# Fitting an antibody to a loop and strands of a Bacteroidaceae protein

A proline in a surface loop, held between an antibody's heavy and light chains, marks this site on a phosphotyrosine protein phosphatase I domain-containing protein from Bacteroidaceae. Nothing here is measured: every structure and every change in binding is a computed prediction.

Target sequence: MITEQYVSFGTAKLLKKAGFDEVCATFYSSKEGAPVLLHSRNSELEKKHYSRPTQALAARWLREVHGLNISACFNSNTYKSAVKGWFYMREDTNRNDPDSVYCDIQDYESYEAAFEAGLQKALKLIIKNKEQ

Starting antibody Fv: VH: QVQLTESGPGLVAPSQSLSITCTVSGFSLTDYDVHWVRQPPGKGLEWLVVIEDDGNTYYNSALKSRLSISKDNSKSQVFLKMNSLQTDDTAMYYCARGRSAGYWGQGTTLTVSS VL: DIELTQSPATLSVTPGDSVSLSCRASQSLRKNLHWYQQKSHESPRLLIKYASHRNSGIPSRFSGSGSGTDFTLSINSVETEDFGMYFCQQSFSYPYTFGGGTKLEIK

Here is the predicted structure of the unmutated complex.
């Protein structure tokens, strides 16, 4: 069954720390628990509760608010891999230099896994820049 | 405006050492990697070494025993040293910034001749 | 070390022709491959970064494609200033390596 892909608990924590405050249909109340159905945003939630956006919403927020574009790519020329791999790229749309692009060197087993890794890395960079 | 400029001795005798300096402007060495690349006359490009923004260094394994790299962030200078020079070390030596080297110096020629 | 094999070694063309230059890697690079132009007595000039991203100021007649082990630089309607050497370079793993080059020359 194909369903919407939501960010992981770890990514949701990073999103809140990075300042994500868009309205979501569900949130994480714990790492192990089922998502809680409540239309809310991070600023309305308790400290250890985290909004649970789709990967698409998180990606759009990164792109529109921070100028960070995340892409998941298929490695079509991998000949020796037992499983064809996915990887992510990150582009800083606010920069105009050779270092505005990054391509990951690690393989992932799915589009969504590569995409999640890219989201997390972008969020960690945002958090690092906020911490002096 | 980003600039890199190499300076070196030009002519060196075999078995002696090379010391060349890359002076950079328009960016901080604490923010970007700097690479050294050489090109023998009429031949292709050979990557030598990198010093990364955080000071980590990585060397071409074929040359590692003869190379060292360092930098002075406050002077905006990167230093390349190569020992035990031979005539086949004759080349143009470039410094360049970044993994997809978008900025290159003009290069400095080294001739190793007896 | 990752070997990059460029082909052909020489392309002889007339201005206005369209050409494709090949770079093949000995192992997957994902998209960590970059293309440079070098004219006589000049430093290399970055054309394409990360397989397909045109560097700032590079004319749109230059394009790159590929992923993994096979990469292509395309020049649509070659102009007289395009003649010179073309190199690929990988940044997947140290030591970084360059291809042997393709010479683009006037027919």
């Amino acid at each position: 069954m194909i369903t919407e892909q939501y960010v992981s608990f770890g990514t949701a924590k990073l999103l809140k720390k990075a300042g994500f405050d868009e309205v979501c249909a569900t949130f994480y109340s714990s790492k192990e628990g089922a998502p809680v159905l409540l239309h809310s945003r991070n600023s309305e939630l308790e400290k250890k509760h985290y909004s649970r956006p789709t990967q698409a919403l998180a990606a759009r927020w990164l792109r529109e608010v921070h100028g960070l574009n995340i892409s998941a790519c298929f490695n079509s020329n991998t000949y020796k891999s037992a499983v064809k791999g996915w990887f992510y790229m990150r582009e800083d749309t606010n920069r105009n230099d050779p270092d505005s692009v990054y391509c990951d060197i690690q393989d992932y087993e799915s589009y969504e896994a590569a995409f999640e890794a890219g989201l997390q890395k972008a969020l960690k960079l945002i958090i690092k820049n906020k911490e002096q | 405006q980003v600039q890199l400029t190499e300076s070196g001795p030009g002519l060196v005798a075999p078995s002696q050492s090379l010391s060349i300096t890359c002076t950079v402007s328009g960016f901080s060495l604490t923010d970007y990697d700097v690479h050294w690349v050489r090109q023998p006359p009429g031949k292709g490009l050979e990557w030598l070494v990198v010093i990364e923004d955080d000071g980590n260094t990585y060397y071409n394994s074929a040359l590692k025993s003869r190379l060292s790299i360092s930098k002075d962030n406050s002077k905006s200078q990167v230093f390349l040293k190569m020992n035990s020079l031979q005539t086949d070390d004759t080349a143009m030596y470039y410094c360049a910034r970044g993994r997809s080297a978008g900025y290159w110096g003009q290069g400095t020629t080294l001739t190793v001749s007896s | 070390d990752i070997e990059l094999t460029q082909s052909p070694a020489t392309l002889s063309v007339t201005p206005g022709d369209s050409v494709s230059l090949s770079c093949r890697a000995s192992q997957s690079l994902r998209k960590n491959l970059h293309w440079y132009q070098q004219k006589s007595h000049e430093s290399p000039r970055l054309l394409i970064k990360y397989a397909s991203h045109r560097n700032s100021g590079i004319p749109s007649r230059f394009s790159g494609s590929g992923s993994g082990t096979d990469f292509t630089l395309s020049i649509n309607s070659v102009e007289t200033e395009d003649f010179g050497m073309y190199f690929c370079q990988q940044s997947f793993s140290y030591p970084y390596t360059f291809g042997g080059g393709t010479k683009l020359e006037i027919k």

Numbering runs sequentially along each chain. The proline, target P98, rests against heavy-chain Y103 and light-chain L46 and K49, while neighboring target D99 forms a salt bridge with heavy-chain R97. The light chain also covers strands bearing target F87, M89, V101 and C103, and reaches target I105 and D107 beyond them. Each candidate is made from, and compared with, the current lead, initially this Fv.

## CDR-H3 and the proline loop

All told, the heavy-chain G98->L variant is predicted to bind the target far more weakly. The glycine only grazes target D99, and with leucine the complex has no reliable modelled arrangement. The loop may need glycine's small size or backbone freedom here.

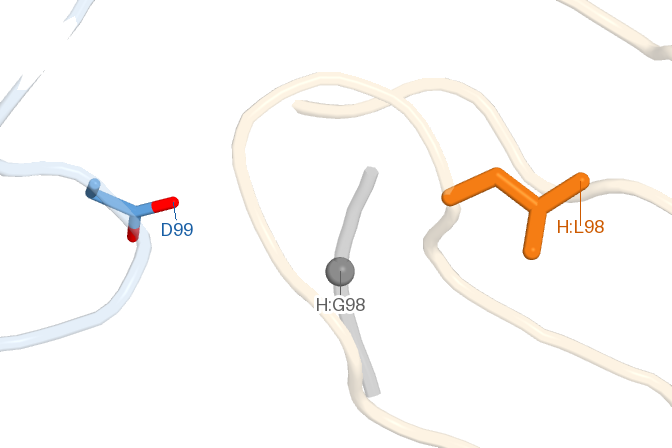
Heavy-chain G98->L is shown near target D99, with the old side chain gray, the new one orange and the target blue. Throughout, dashed lines are the polar contacts of just the one model drawn; only those that persist from model to model count as bonds in the text.

The predicted verdict on heavy-chain S100->A + A101->M is improved binding, making this the current lead. The serine hydrogen-bonds to the backbone of target P98, which its replacement merely brushes. Heavy-chain position 101 has no lasting target contact before or after, and light-chain R30 stops packing against target Q106. These contacts do not explain the gain, and neither mutation can be credited alone.

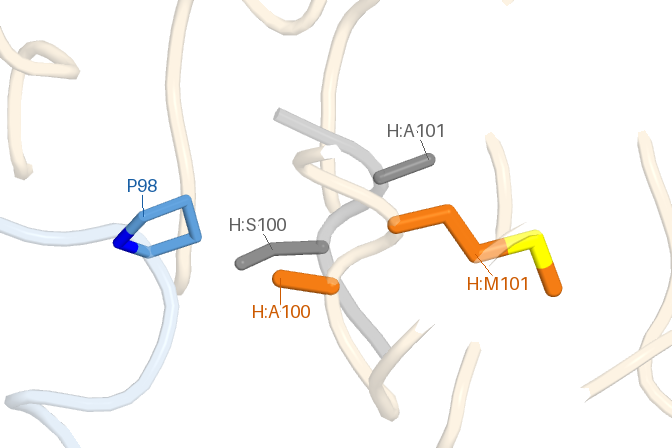
Heavy-chain S100->A + A101->M is shown with target P98.

## CDR-L2, CDR-L3 and the seam between the chains

With light-chain Y50->W + S56->Y, the modelled complex seems far more loosely bound. In the lead, light-chain Y50 lies across target V101, Y102 and C103 and hydrogen-bonds to the V101 backbone, while light-chain S56 skims target N96. The candidate cannot be placed with confidence. Either larger ring might crowd the interface.

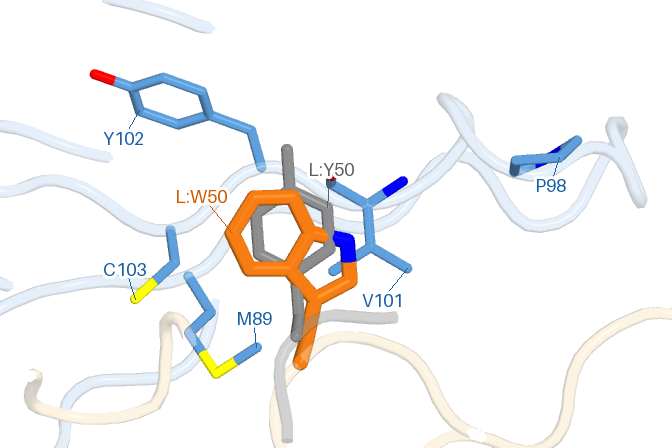
Light-chain Y50->W is shown with target M89, P98, V101, Y102 and C103.

All told, the light-chain F92->W variant is expected to bind much more weakly. Phenylalanine makes a hydrophobic contact with target I105, whereas tryptophan yields no dependable structure of the complex. Although both are aromatic, the larger indole may not fit the same space.

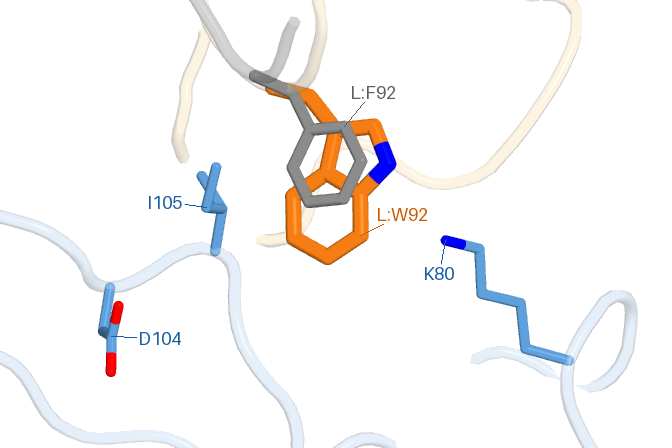
Light-chain F92->W is shown with target K80, D104 and I105.

The computed verdict on light-chain Y96->W is essentially unchanged binding. Neither ring keeps a contact with the target, which may explain why extra bulk is tolerated here. Heavy-chain A100 settles against target P98 without evident benefit, and the lead stays as it is.

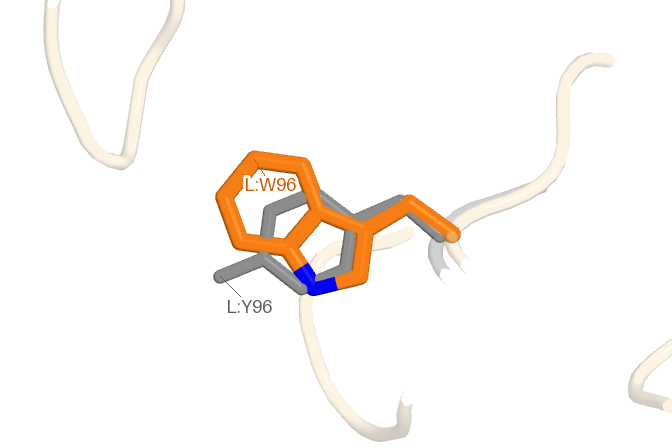
Light-chain Y96->W is shown with no target residue near enough to draw.

With heavy-chain Y103->F + light-chain N55->H, the predicted complex seems much more loosely bound. In the lead, the tyrosine presses on target P98 and the asparagine lightly touches target D97 and P98. Removing a hydroxyl and swapping an amide for an imidazole look modest, yet no trustworthy pose emerges, and the two effects cannot be separated.

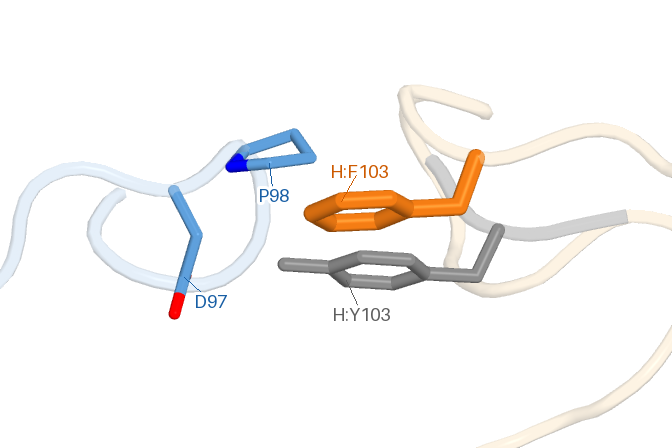
Heavy-chain Y103->F is shown with target D97 and P98.

## CDR-L1 and the hydrophobic strand surface

All told, the light-chain K31->Y variant is predicted to bind far more strongly, and it becomes the current lead. Lysine lies against target F87 and M89; tyrosine keeps both contacts and adds target C103. A broad, uncharged ring probably suits this aromatic and sulfur-containing patch better than a flexible, charged chain does. Light-chain R30 also gains hydrogen bonds to the backbone of target D104 and Q106, and light-chain K49 gains packing against target D97, so part of the benefit may arise indirectly.

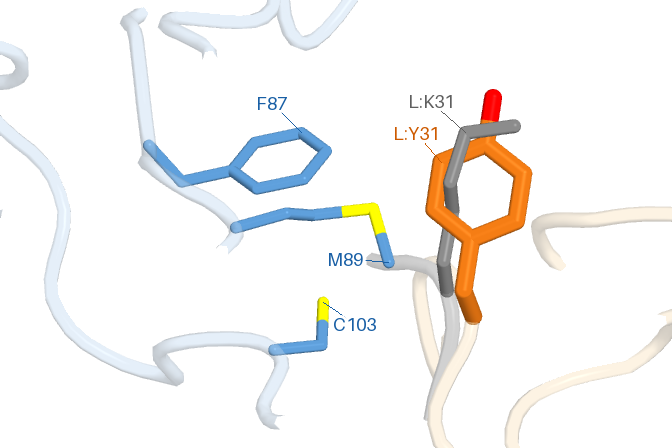
Light-chain K31->Y is shown with target F87, M89 and C103.

The predicted verdict on light-chain R30->I + R54->Y is greatly reduced binding. Light-chain R30 packs against target F87 and I105, hydrogen-bonds to the target backbone from D104 to Q106, and forms a salt bridge with target D107. Light-chain R54 bonds through its own backbone to target N96. The candidate has no reliable pose. Isoleucine's inability to make those polar contacts is a plausible cause, though the second mutation may contribute.

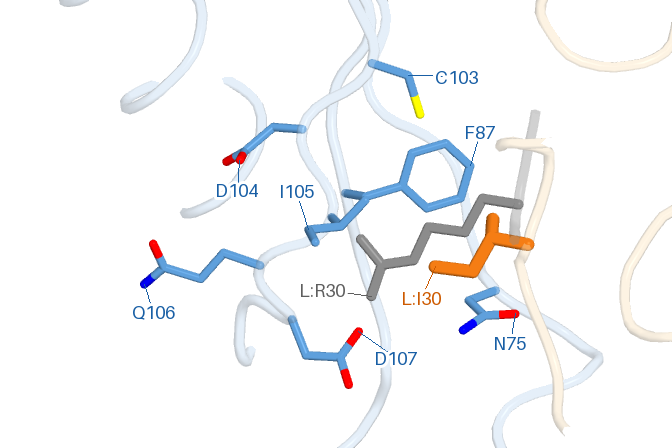
Light-chain R30->I is shown with target N75, F87 and C103 through D107.

With light-chain S28->Q + R30->T, the modelled complex seems far more loosely bound. The serine's hydrogen bond and packing with target N77 give way to glutamine resting on target N75. Threonine retains only target F87, losing arginine's salt bridge and backbone bonds. New contacts from light-chain Y31 to target C73 and light-chain N32 to the target C103 backbone do not compensate, and some contacts with target N96 and D97 disappear. Suspicion again falls on losing the arginine, though it is not isolated.

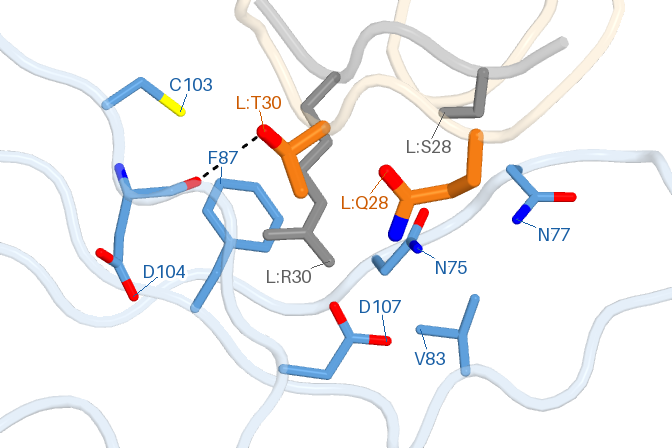
Light-chain S28->Q + R30->T is shown with target residues including N75, N77, F87 and D107.

## The heavy-chain loops

All told, the heavy-chain T57->K variant is expected to bind about as before and is not kept. Neither side chain at this CDR-H2 position steadily contacts the target, so the added charge apparently finds no partner.

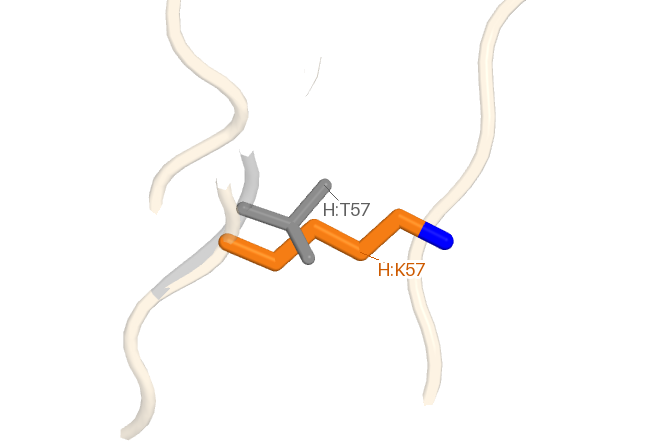
Heavy-chain T57->K is shown with no target residue close enough to draw.

The computed verdict on heavy-chain G102->Y is sharply reduced binding. Glycine hardly reaches target P98, while tyrosine packs against it. However, light-chain L46 loses target P98, light-chain K49 loses its bond to the target D97 backbone, and light-chain S56 loses its packing on target N96. The ring seems to win its contact by displacing the loop from the light chain.

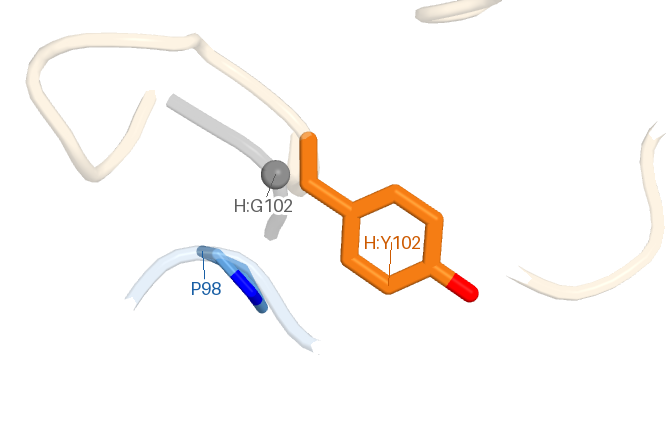
Heavy-chain G102->Y is shown with target P98.

With heavy-chain D31->V, the predicted complex seems about as tightly bound, and the lead is unchanged. Aspartate forms a salt bridge with target K128, whereas valine only brushes target K128 and Q132. The bridge may be worth little, as often happens when water competes for both charges.

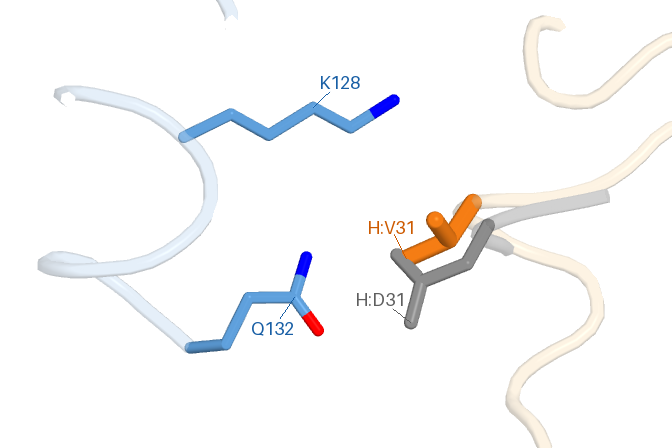
Heavy-chain D31->V is shown with target K128 and Q132.

## The two sides of the proline loop and the adjoining strand

All told, the heavy-chain G98->D + light-chain Y50->A variant is predicted to bind more weakly. The new aspartate packs against target P98 but puts a negative charge beside target D99, which loses its salt bridge to heavy-chain R97 and its packing with heavy-chain Y32. Alanine keeps target V101, now also touched by light-chain K49, but gives up target Y102 and C103. Charge repulsion is a likely contributor, although the lost ring could matter too.

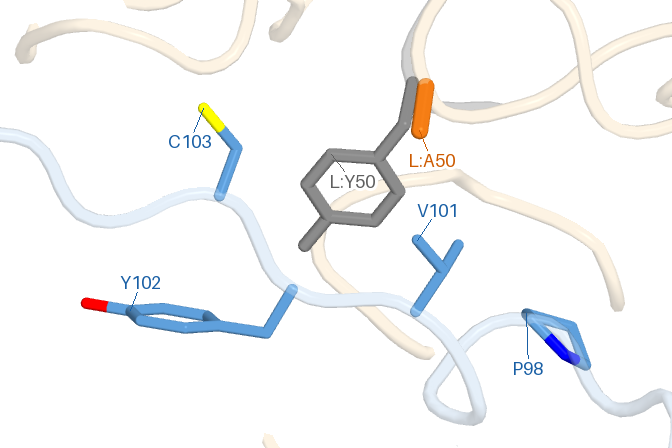
Light-chain Y50->A is shown with target P98, V101, Y102 and C103.

The modelled verdict on heavy-chain T30->Y + light-chain K49->T is reduced binding. Heavy-chain position 30 grazes target K128 either way, with tyrosine also skimming target Q132. The framework lysine hydrogen-bonds to target N96 and the D97 backbone and lies against D97 and P98; threonine, probably too short, scarcely reaches that proline. Elsewhere, heavy-chain R97 loses its salt bridge and heavy-chain R99 nears the like-charged target R90, while new hydrogen bonds to target R95 and D99 fail to make up the difference.

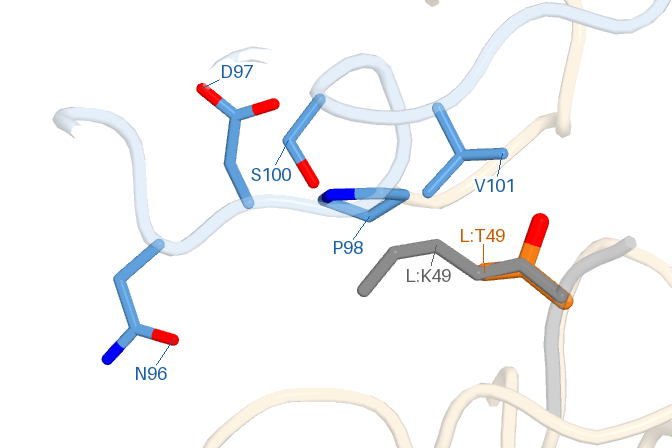
Light-chain K49->T is shown with target N96, D97, P98, S100 and V101.

With light-chain N32->R, the computed complex seems far more loosely bound. The compact asparagine sits against target C103, and arginine leaves no credible pose. A long, charged side chain may be hard to accommodate beside the hydrophobic patch.

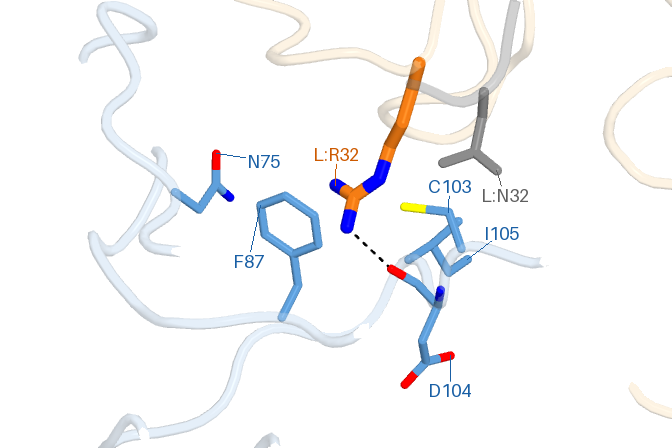
Light-chain N32->R is shown with target N75, F87, C103, D104 and I105.

All told, the heavy-chain G102->N variant is expected to bind much more weakly. Glycine's faint contact with target P98 gives way to a complex too uncertain to interpret. Since both asparagine and tyrosine do badly here, the position probably needs glycine's lack of bulk or its backbone geometry.

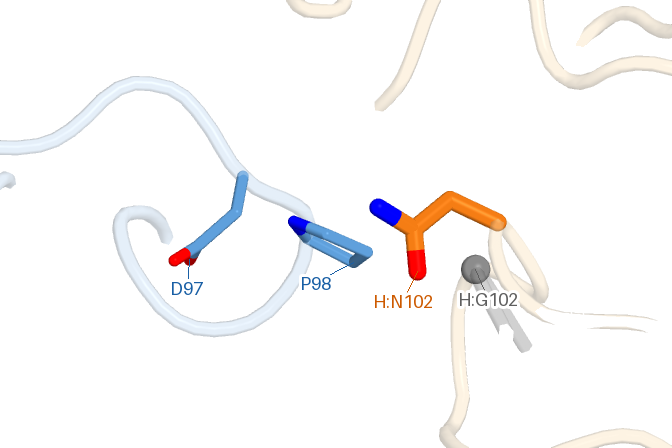
Heavy-chain G102->N is shown with target D97 and P98.

The predicted verdict on light-chain Y50->N is roughly unchanged binding, so tyrosine stays. Asparagine keeps the contact with target V101 and drops those with target Y102 and C103. The ring thus appears dispensable, hinting that the earlier loss with alanine here owes more to the accompanying heavy-chain aspartate.

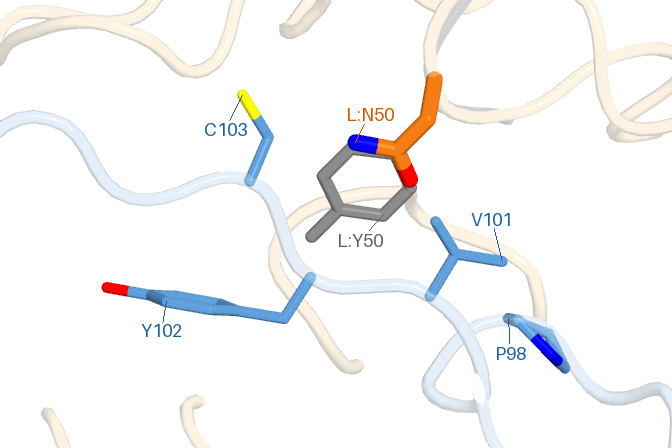
Light-chain Y50->N is shown with target P98, V101, Y102 and C103.

## The whole interface

The best design carries heavy-chain S100->A + A101->M and light-chain K31->Y. It is predicted to bind far more strongly than the starting Fv, and its interface is modelled with confidence.

Final sequence: VH: QVQLTESGPGLVAPSQSLSITCTVSGFSLTDYDVHWVRQPPGKGLEWLVVIEDDGNTYYNSALKSRLSISKDNSKSQVFLKMNSLQTDDTAMYYCARGRAMGYWGQGTTLTVSS VL: DIELTQSPATLSVTPGDSVSLSCRASQSLRYNLHWYQQKSHESPRLLIKYASHRNSGIPSRFSGSGSGTDFTLSINSVETEDFGMYFCQQSFSYPYTFGGGTKLEIK

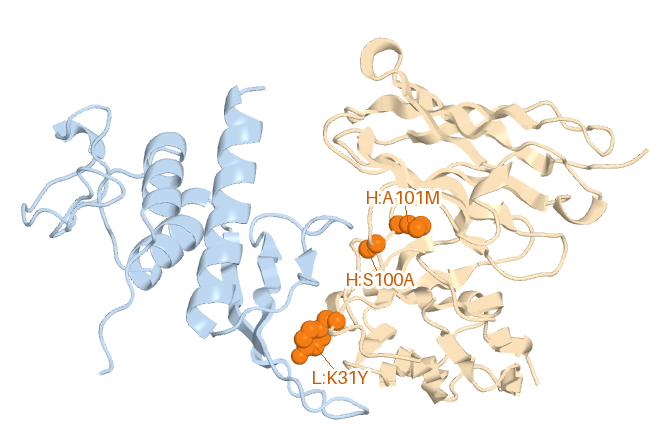
The final complex shows the target in pale blue and the antibody in pale orange, with side chains changed from the start as orange spheres.

On the strands, the predictions favor tyrosine at light-chain 31 against target F87, M89 and C103, the clearest gain from one mutation. Around it they favor a compact residue at light-chain 32 and phenylalanine over tryptophan at light-chain 92. Paired mutations suggest keeping light-chain R30 for target D107 and the nearby backbone. Light-chain 50 accepts tyrosine or asparagine against target V101.

At the proline loop, the predictions favor glycine at heavy-chain 98 and 102, and alanine and methionine together at heavy-chain 100 and 101. Less directly, they support the long, positive side chains of light-chain K49 and heavy-chain R97 facing target D97 and D99, with light-chain L46 and heavy-chain Y103 enclosing target P98. They argue against negative charge beside target D99, and against added bulk that gains one contact at the expense of those already holding the loop.